# Fitting an antibody to a DUF6455 family protein

The starting design is an antibody Fv set against a largely helical site on a DUF6455 family protein from Paracoccaceae. Its structures and binding effects, however plausible, are predictions rather than measurements.

Target: MTHPLGDIRHHFMLSQSMAKVIGADLAHAVHEGRLSQQDWSDAVTRCRGCDWAQACEDWLVAQGEADAAAPATCANAALFRRLAS

Starting design: VH: DVQLQESGPSLVKPSQTLSLTCSVTGDLVGLSIWSWIRKFPGNRLEYMGFVWDPDNYNYNPSLKSRISITRDTSKNQYYLDLNSVTTEDTATYYCANMVDGYWGQGTLVTVSA VL: DIVLTQSPATLSVTPGNSVSLSCRASQSVSKYLHWYQQKSHESPRLLIKYATTRVSGIPSRFSGSGSGTDFTLSINSVETEDFGMYFCQQQSDDNDTFGGGTKLEIK

This is the structural model for those sequences.
């Protein structure tokens, strides 16, 4: 099996969990026209290209339901911070 | 809250295609990954596969030649098609978001002549 | 396929006592093991994700432990609403699998 990018289901889960932890409401952003389906697909693809997946996953598991600031190493930190404001 | 509801026929004849719809409220189908799971008589659960988009999906190898999972973001629904069914496909079918652990109520499909 | 073997198949317990349910994987699934409860005529309910993380809203009497191939769901002081089926599920590869289940029933 060959995947030039990381696994789609794993990285989707990381991306969605990061959005929730930072307080970025994706559905609301879509309704406001601040996020398109293409924007979201691009965000998941950025996450799939990230070298920090294991550390990211460990960090997310430790957060639980906490409302947290995005790690600087997250490829989508700027996106999620913008959507949370 | 997120709710998932399965719909479709409860009885299908052998050799036909089983087609089910999952209607989602409280979340957007285009923003998540959606799965189908079935429970056979005797309580055995089988993961059938998931869909993200037309280019990103995966199916249980035992079903790969017969299964299709698709979505329609405008209707906020996703679908299961299982071709060439036999009586061994009799099961309760669930749609689910496995990431957050939301499942539909399940729909019993009986395959019988 | 990764086979998940749950034991025991049936566990009889008096309410108030504590129990442990076992799930063993045929190969390492790292932390990617989840626990579900399914009562009669209900949908599965996610209890524990990633071996140890309790889902929001799940009572603290439920806890999970283990990694790799050996996993345990513990229920401290079982309550009458806890009776039903318990399944483990692995998500370490593209082909998810479920265990055969443990039925928790009143003694």
């Amino acid at each position: 099996m060959t995947h030039p990018l990381g696994d789609i289901r794993h990285h989707f889960m990381l991306s969605q969990s990061m959005a929730k932890v930072i307080g970025a409401d994706l559905a609301h952003a879509v309704h406001e026209g601040r996020l398109s389906q293409q924007d979201w697909s691009d965000a998941v693809t950025r996450c799939r290209g990230c070298d920090w997946a294991q550390a990211c996953e460990d960090w997310l598991v430790a957060q639980g339901e906490a409302d947290a600031a995005a790690p600087a190493t997250c490829a989508n930190a700027a996106l999620f911070r913008r959507l949370a404001s | 809250d997120v709710q998932l509801q399965e719909s479709g026929p409860s009885l299908v004849k052998p050799s036909q295609t089983l087609s089910l719809t999952c209607s989602v409220t409280g979340d957007l189908v285009g923003l998540s990954i959606w799965s189908w799971i079935r429970k056979f008589p005797g309580n055995r659960l089988e993961y059938m596969g998931f869909v993200w988009d037309p280019d990103n999906y995966n199916y249980n190898p035992s079903l790969k030649s017969r299964i299709s999972i698709t979505r329609d973001t405008s209707k906020n629904q996703y679908y299961l098609d299982l071709n060439s069914v036999t009586t061994e496909d009799t099961a309760t079918y669930y749609c689910a978001n496995m990431v957050d652990g939301y499942w539909g109520q399940g729909t019993l499909v009986t395959v019988s002549a | 396929d990764i086979v998940l073997t749950q034991s025991p198949a049936t566990l009889s317990v008096t309410p108030g006592n504590s129990v442990s349910l076992s799930c063993r994987a045929s190969q390492s699934v790292s932390k990617y093991l989840h626990w579900y409860q399914q009562k009669s005529h209900e949908s599965p309910r996610l209890l524990i994700k990633y071996a140890t993380t309790r889902v929001s809203g799940i009572p603290s009497r439920f806890s999970g432990s283990g990694s790799g191939t050996d996993f345990t769901l513990s229920i401290n002081s079982v309550e009458t609403e806890d009776f039903g089926m318990y399944f483990c599920q692995q998500q370490s590869d593209d082909n998810d699998t479920f265990g055969g289940g443990t039925k928790l029933e009143i003694k």

Numbering is sequential along each chain. Heavy-chain L28 and L31, in CDR-H1, lie against a hydrophobic patch around target A27 and V30, while heavy-chain W52, in CDR-H2, meets target I8, F12, W40 and V44. Target R9 sits between the two chains and forms a salt bridge with light-chain D96. Each variant is built on and compared with the best design so far, the reference.

1. How does heavy-chain L28G/S32N affect binding? Negatively, most likely. Glycine gives up the leucine's contacts with target A27 and V30, while asparagine touches target F12 as serine did. Lost hydrophobic contact is a plausible cause, though the mutations are not separated. The starting design remains the reference.

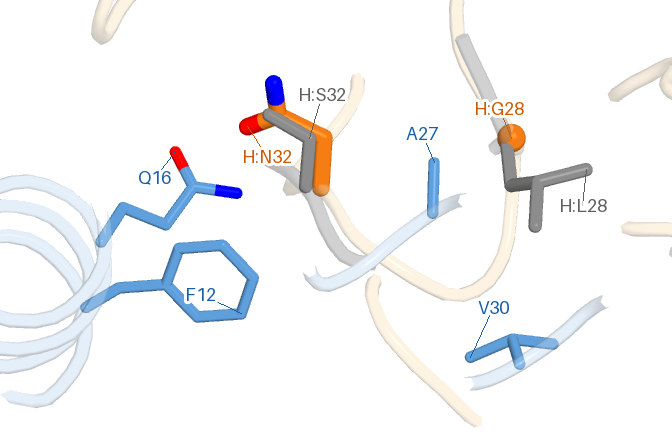
Heavy-chain L28G/S32N near target F12, A27 and V30, with old side chains gray, new ones orange and target residues blue. Here and below, any dashes link polar atoms that lie close in one sampled model; the discussion ignores those that don't recur across predictions.

2. Can I make heavy-chain G30M without losing binding? Yes, binding is predicted to improve. Glycine only grazes target Q37 and W40, whereas methionine reaches V30, S36 and Q37, probably filling unused space. Hydrogen bonds also appear from heavy-chain D53 to target S41 and from heavy-chain R71 to target Q37. This becomes the reference.

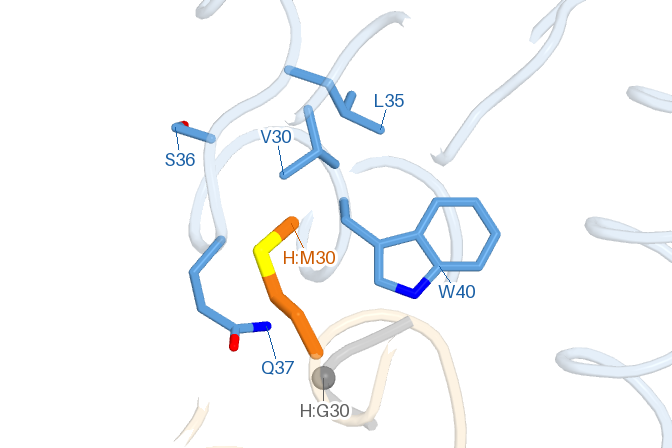
Heavy-chain G30M near target V30, S36 and Q37.

3. Does binding drop with heavy-chain L31R? Yes, the predicted drop is large. Leucine nestles among target L26, A27, V30 and W40. Arginine keeps only the A27 contact and a backbone hydrogen bond to W40, suggesting that a long, charged side chain fits this greasy pocket poorly.

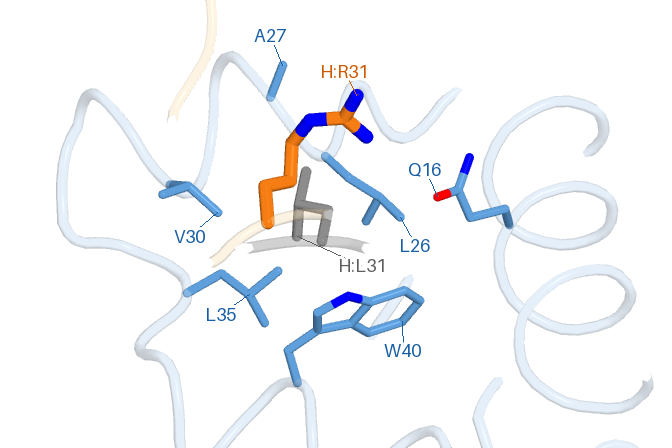
Heavy-chain L31R near target L26, A27, V30 and W40.

4. What is the impact of light-chain K31Q? Negligible, most likely. The lysine's salt bridge, now with target E57, disappears, and glutamine finds no lasting partner. That ion pair seems to contribute little, as is common where water competes for the charges. The reference stays.

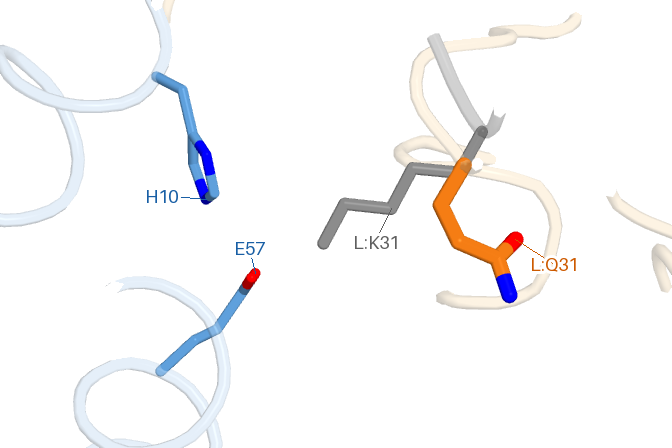
Light-chain K31Q near target H10 and E57.

5. Is it safe to combine heavy-chain L31T with light-chain Y32R? No, binding likely drops. The smaller threonine touches target L26 but loses A27, V30 and W40, and the antibody shifts position. Arginine improves on tyrosine's faint contacts with a hydrogen bond to target H10 and a salt bridge to E57, but these apparently cannot offset an underfilled pocket.

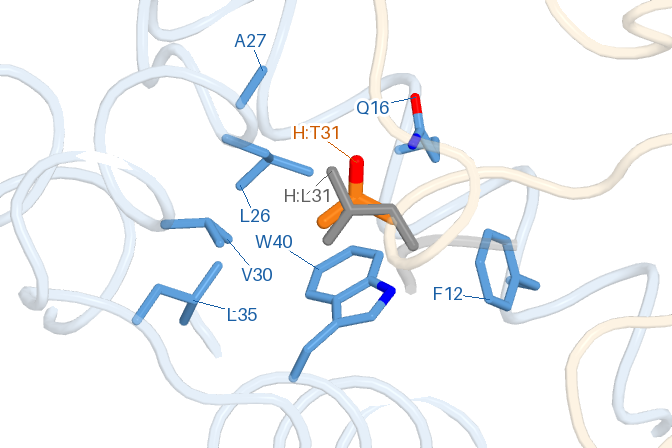
Heavy-chain L31T near target L26, A27, V30 and W40.

6. Does heavy-chain I33F with light-chain Y32R weaken binding? Yes, it is predicted to. Phenylalanine meets the same target residues as isoleucine, I8, R9 and F12, and arginine again bonds to target H10. The bond from heavy-chain D53 to target S41 is among the contacts lost, but neither mutation can be singled out.

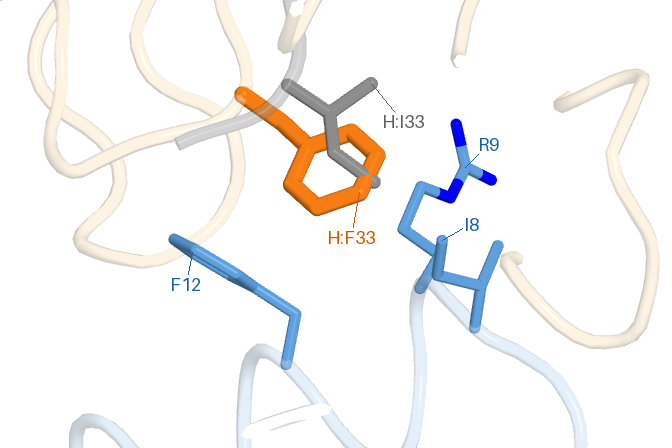
Heavy-chain I33F near target I8, R9 and F12.

7. What does heavy-chain W52F with light-chain T53R do to binding? It most likely helps. In the reference, tryptophan touches target I8, F12 and S41. Phenylalanine keeps these and adds W40 and V44, so the smaller ring may seat better. Heavy-chain N56 also gains a hydrogen bond to target R48. The arginine, replacing a threonine with no stable contact, only brushes target V61. Both mutations enter the reference.

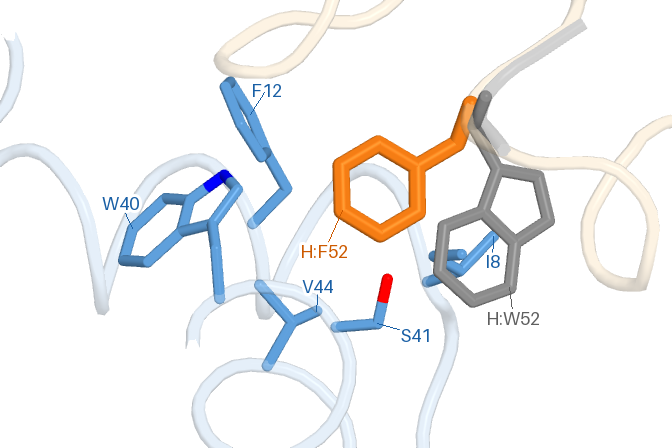
Heavy-chain W52F near target I8, F12, W40, S41 and V44.

8. Can I introduce heavy-chain F52W/N56E and keep binding? No, expect it to fall. The returning tryptophan misses target W40, and glutamate loses asparagine's contact with target I8 and its bond to R48. No salt bridge replaces that bond, despite the opposite charges. Either mutation could be responsible.

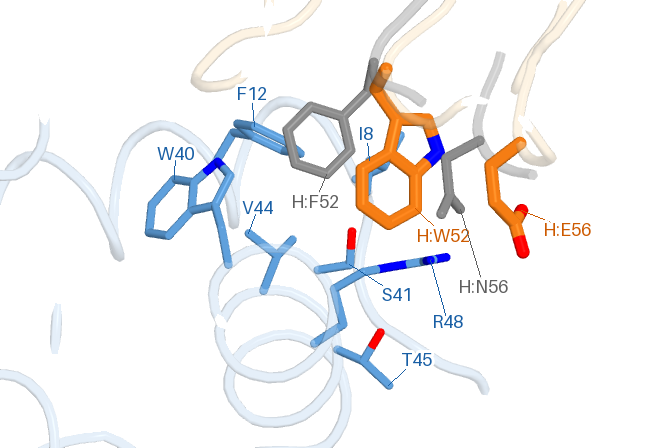
Heavy-chain F52W/N56E near target I8, F12, W40 and R48.

9. Does binding suffer with heavy-chain S32G/V99I? No, predicted binding climbs. Glycine skims target F12 as serine did, and isoleucine, in CDR-H3, rests on F12 as valine did. These unchanged contacts explain neither the gain nor which mutation supplies it. The pair is carried into the reference.

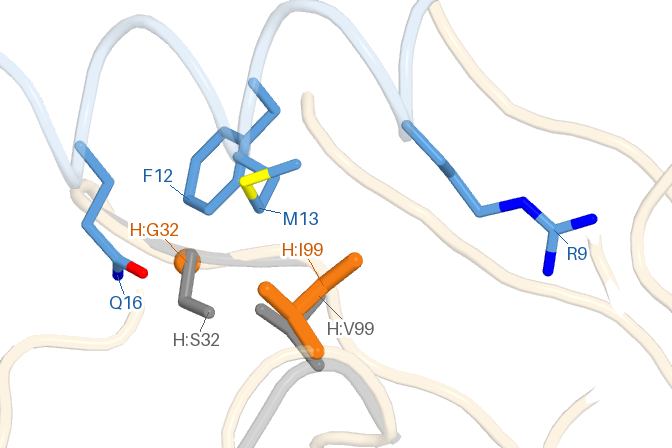
Heavy-chain S32G/V99I near target F12, M13 and Q16.

10. How would you describe the effect of heavy-chain L31F with light-chain Q91L? Strongly negative, most likely. Phenylalanine reaches target L35 but loses A27 and the backbone bond to W40, while heavy-chain L28 comes away from target V30 and H31. The ring may be too bulky here. Light-chain position 91 also loses most of its contact with target R9, so the blame may be shared.

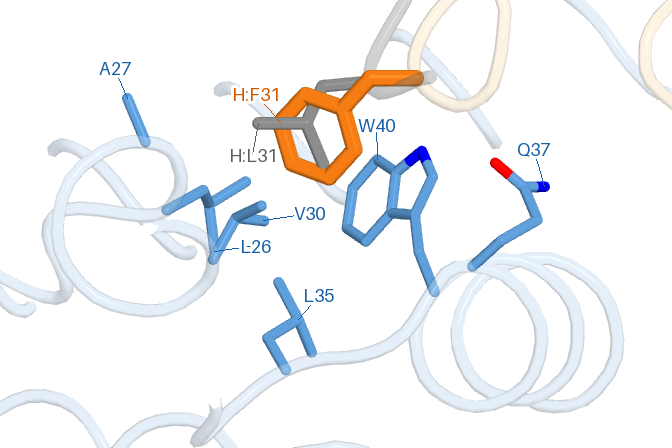
Heavy-chain L31F near target A27, V30, L35 and W40.

11. Can binding withstand heavy-chain L31Q with light-chain Y50F? No, it likely falls a long way. Glutamine keeps target A27, V30 and the backbone bond to W40, but no longer packs against L26 or W40. Phenylalanine covers target M13 just as tyrosine did, so suspicion falls on the polar amide in the hydrophobic pocket.

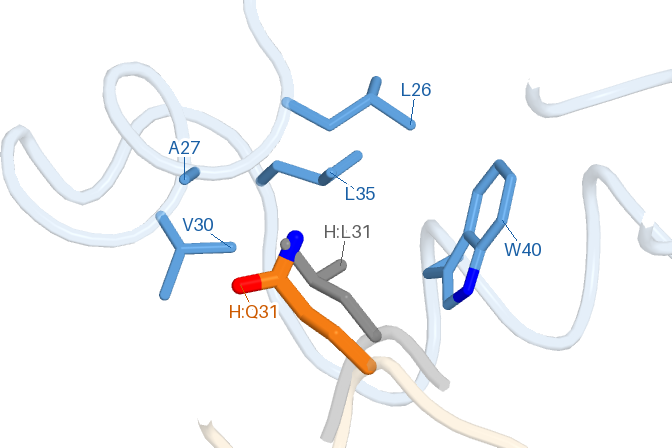
Heavy-chain L31Q near target L26, A27, V30 and W40.

12. Does heavy-chain G32R/F52Q reduce binding? Yes, sharply, according to the prediction. Of the ring's contacts with target I8, F12, W40, S41 and V44, glutamine retains only F12. Arginine adds a hydrogen bond to target Q16, but heavy-chain I99 leaves target F12. The lost hydrophobic packing probably matters, though the arginine may also interfere.

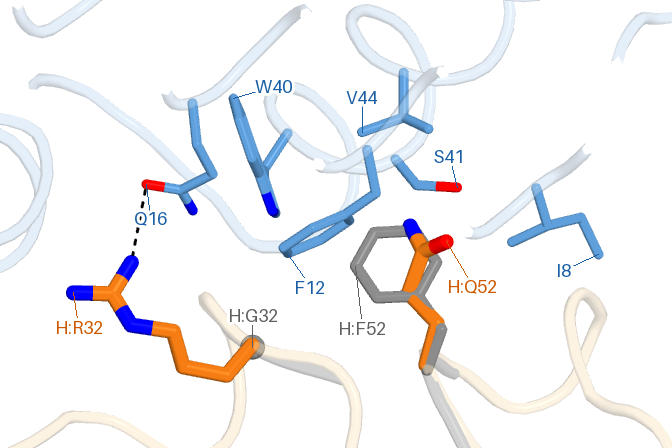
Heavy-chain G32R/F52Q near target I8, F12, Q16, W40 and V44.

13. What is the effect of heavy-chain L28P with light-chain D94S? Probably negligible. Proline loses target H31 but, unlike the earlier glycine, keeps A27 and V30, which may be enough. Serine removes a negative charge close to target D7, with no evident net benefit. Neither mutation is kept.

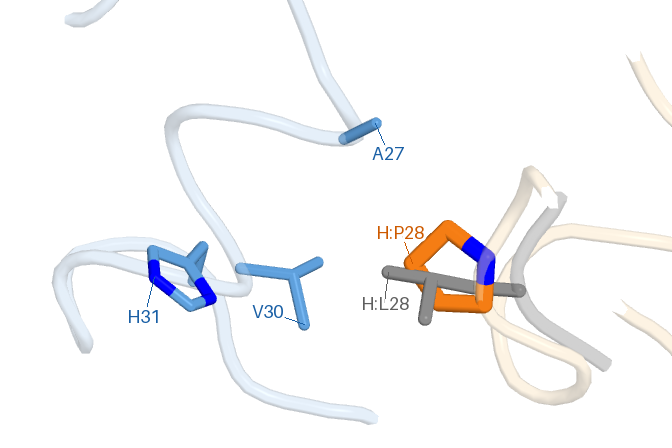
Heavy-chain L28P near target A27, V30 and H31.

14. Can I use heavy-chain M30E with light-chain R53T without losing binding? Yes, predicted binding holds steady. Glutamate lets go of target V30 but still lies against Q37, so reach may matter more than hydrophobicity here. Threonine gives up the salt bridge that arginine makes with target E57 in the current reference, apparently at little cost. The reference is unchanged.

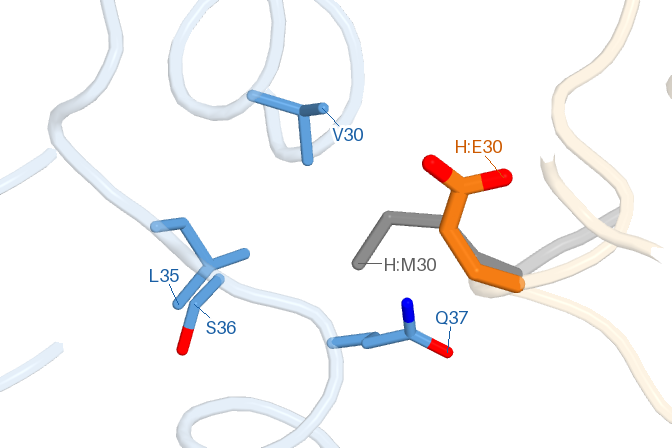
Heavy-chain M30E near target V30 and Q37.

15. Does binding fall with heavy-chain F52W and light-chain R53T? Yes, a drop is predicted. Tryptophan again misses target W40, heavy-chain N56 loses target I8 and R48, and threonine forfeits the bridge to target E57. Since R53T is tolerated in the previous variant, the larger ring is the likelier cause.

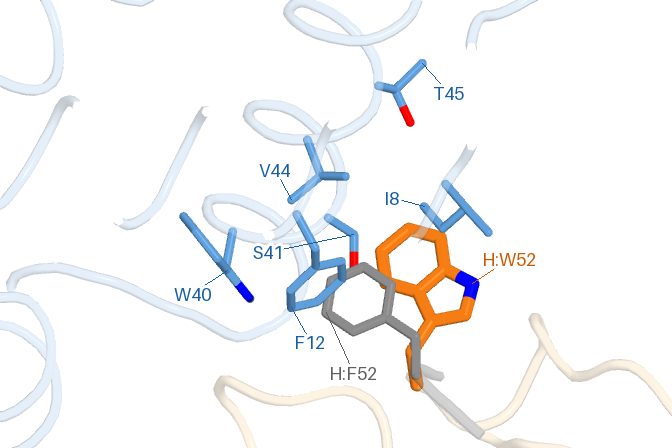
Heavy-chain F52W near target I8, F12, W40 and V44.

16. How does light-chain K31R/D94G change binding? Hardly at all, most likely. Arginine preserves lysine's salt bridge with target E57. Glycine removes the like charge near target D7 and only grazes R9. Both positions again look tolerant, and the reference stands.

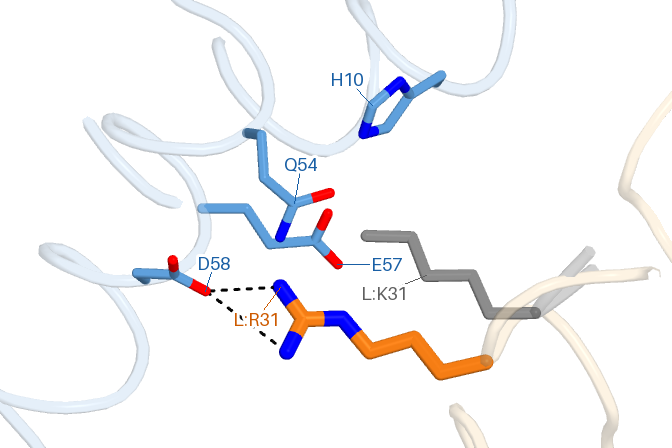
Light-chain K31R near target E57 and D58.

17. Is heavy-chain F52L a safe substitution? No, binding likely drops. Leucine holds target I8 and F12 but falls short of W40, S41 and V44, and heavy-chain D53 loses its bond to S41. Hydrophobicity alone seems insufficient without a ring to span this surface.

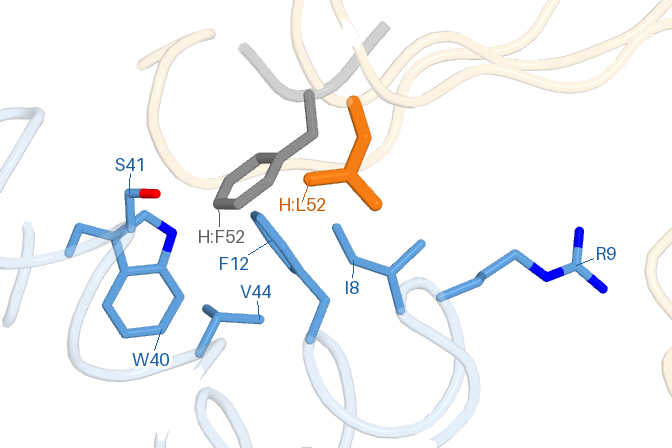
Heavy-chain F52L near target I8, F12, W40, S41 and V44.

18. Does light-chain Y50F alone lower binding? No, it is predicted to hold steady. Either ring rests on target M13, so the hydroxyl appears dispensable. This points to heavy-chain L31Q as the source of the large loss in variant 11. The reference stays.

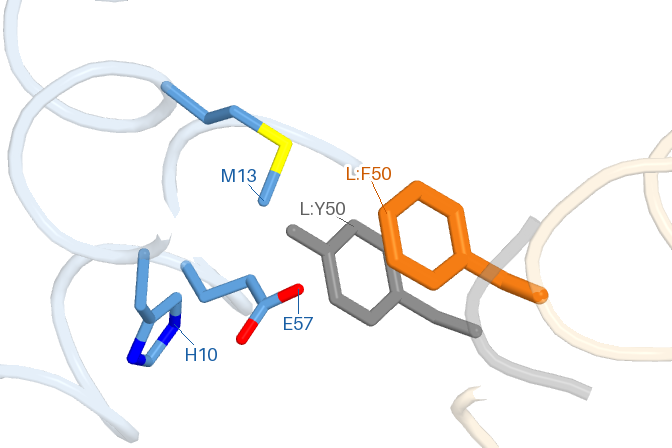
Light-chain Y50F near target H10, M13 and E57.

The best design is variant 9, carrying heavy-chain G30M/S32G/W52F/V99I and light-chain T53R. It is predicted to bind far better than the starting design, with a confidently modelled interface.

Final design: VH: DVQLQESGPSLVKPSQTLSLTCSVTGDLVMLGIWSWIRKFPGNRLEYMGFVFDPDNYNYNPSLKSRISITRDTSKNQYYLDLNSVTTEDTATYYCANMIDGYWGQGTLVTVSA VL: DIVLTQSPATLSVTPGNSVSLSCRASQSVSKYLHWYQQKSHESPRLLIKYATRRVSGIPSRFSGSGSGTDFTLSINSVETEDFGMYFCQQQSDDNDTFGGGTKLEIK

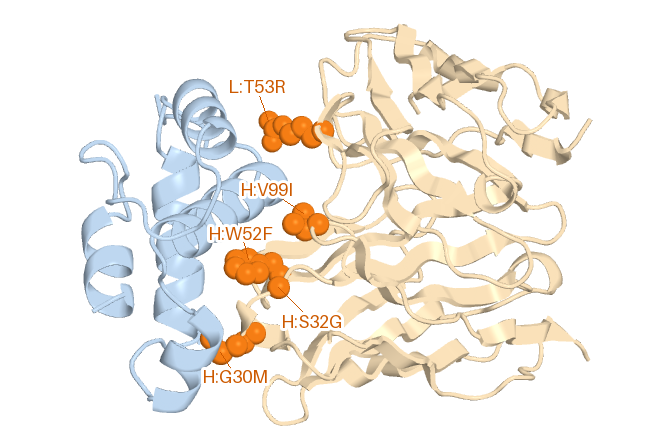
The final complex, with the target pale blue, the binder pale orange and side chains that differ from the start as orange spheres.

The predictions favor a binder that fits two mostly hydrophobic areas closely. The pocket of target L26, A27, V30 and W40 prefers leucine at heavy-chain 31, and every variant with a charged, polar or aromatic replacement fares worse. The surface from target I8 and F12 to W40 and V44 prefers phenylalanine at heavy-chain 52 over tryptophan, leucine or glutamine.

Around these, the predictions favor a nonpolar side chain at heavy-chain 28, one long enough to reach target Q37 at heavy-chain 30, and the pairing of heavy-chain G32 and I99 beside target F12. Target R9 keeps its polar partners, heavy-chain Y47 and light-chain D96, though neither is tested. Charge changes at light-chain 31, 53 and 94 appear to matter little, so avoid trading the heavy chain's close packing for extra salt bridges or hydrogen bonds.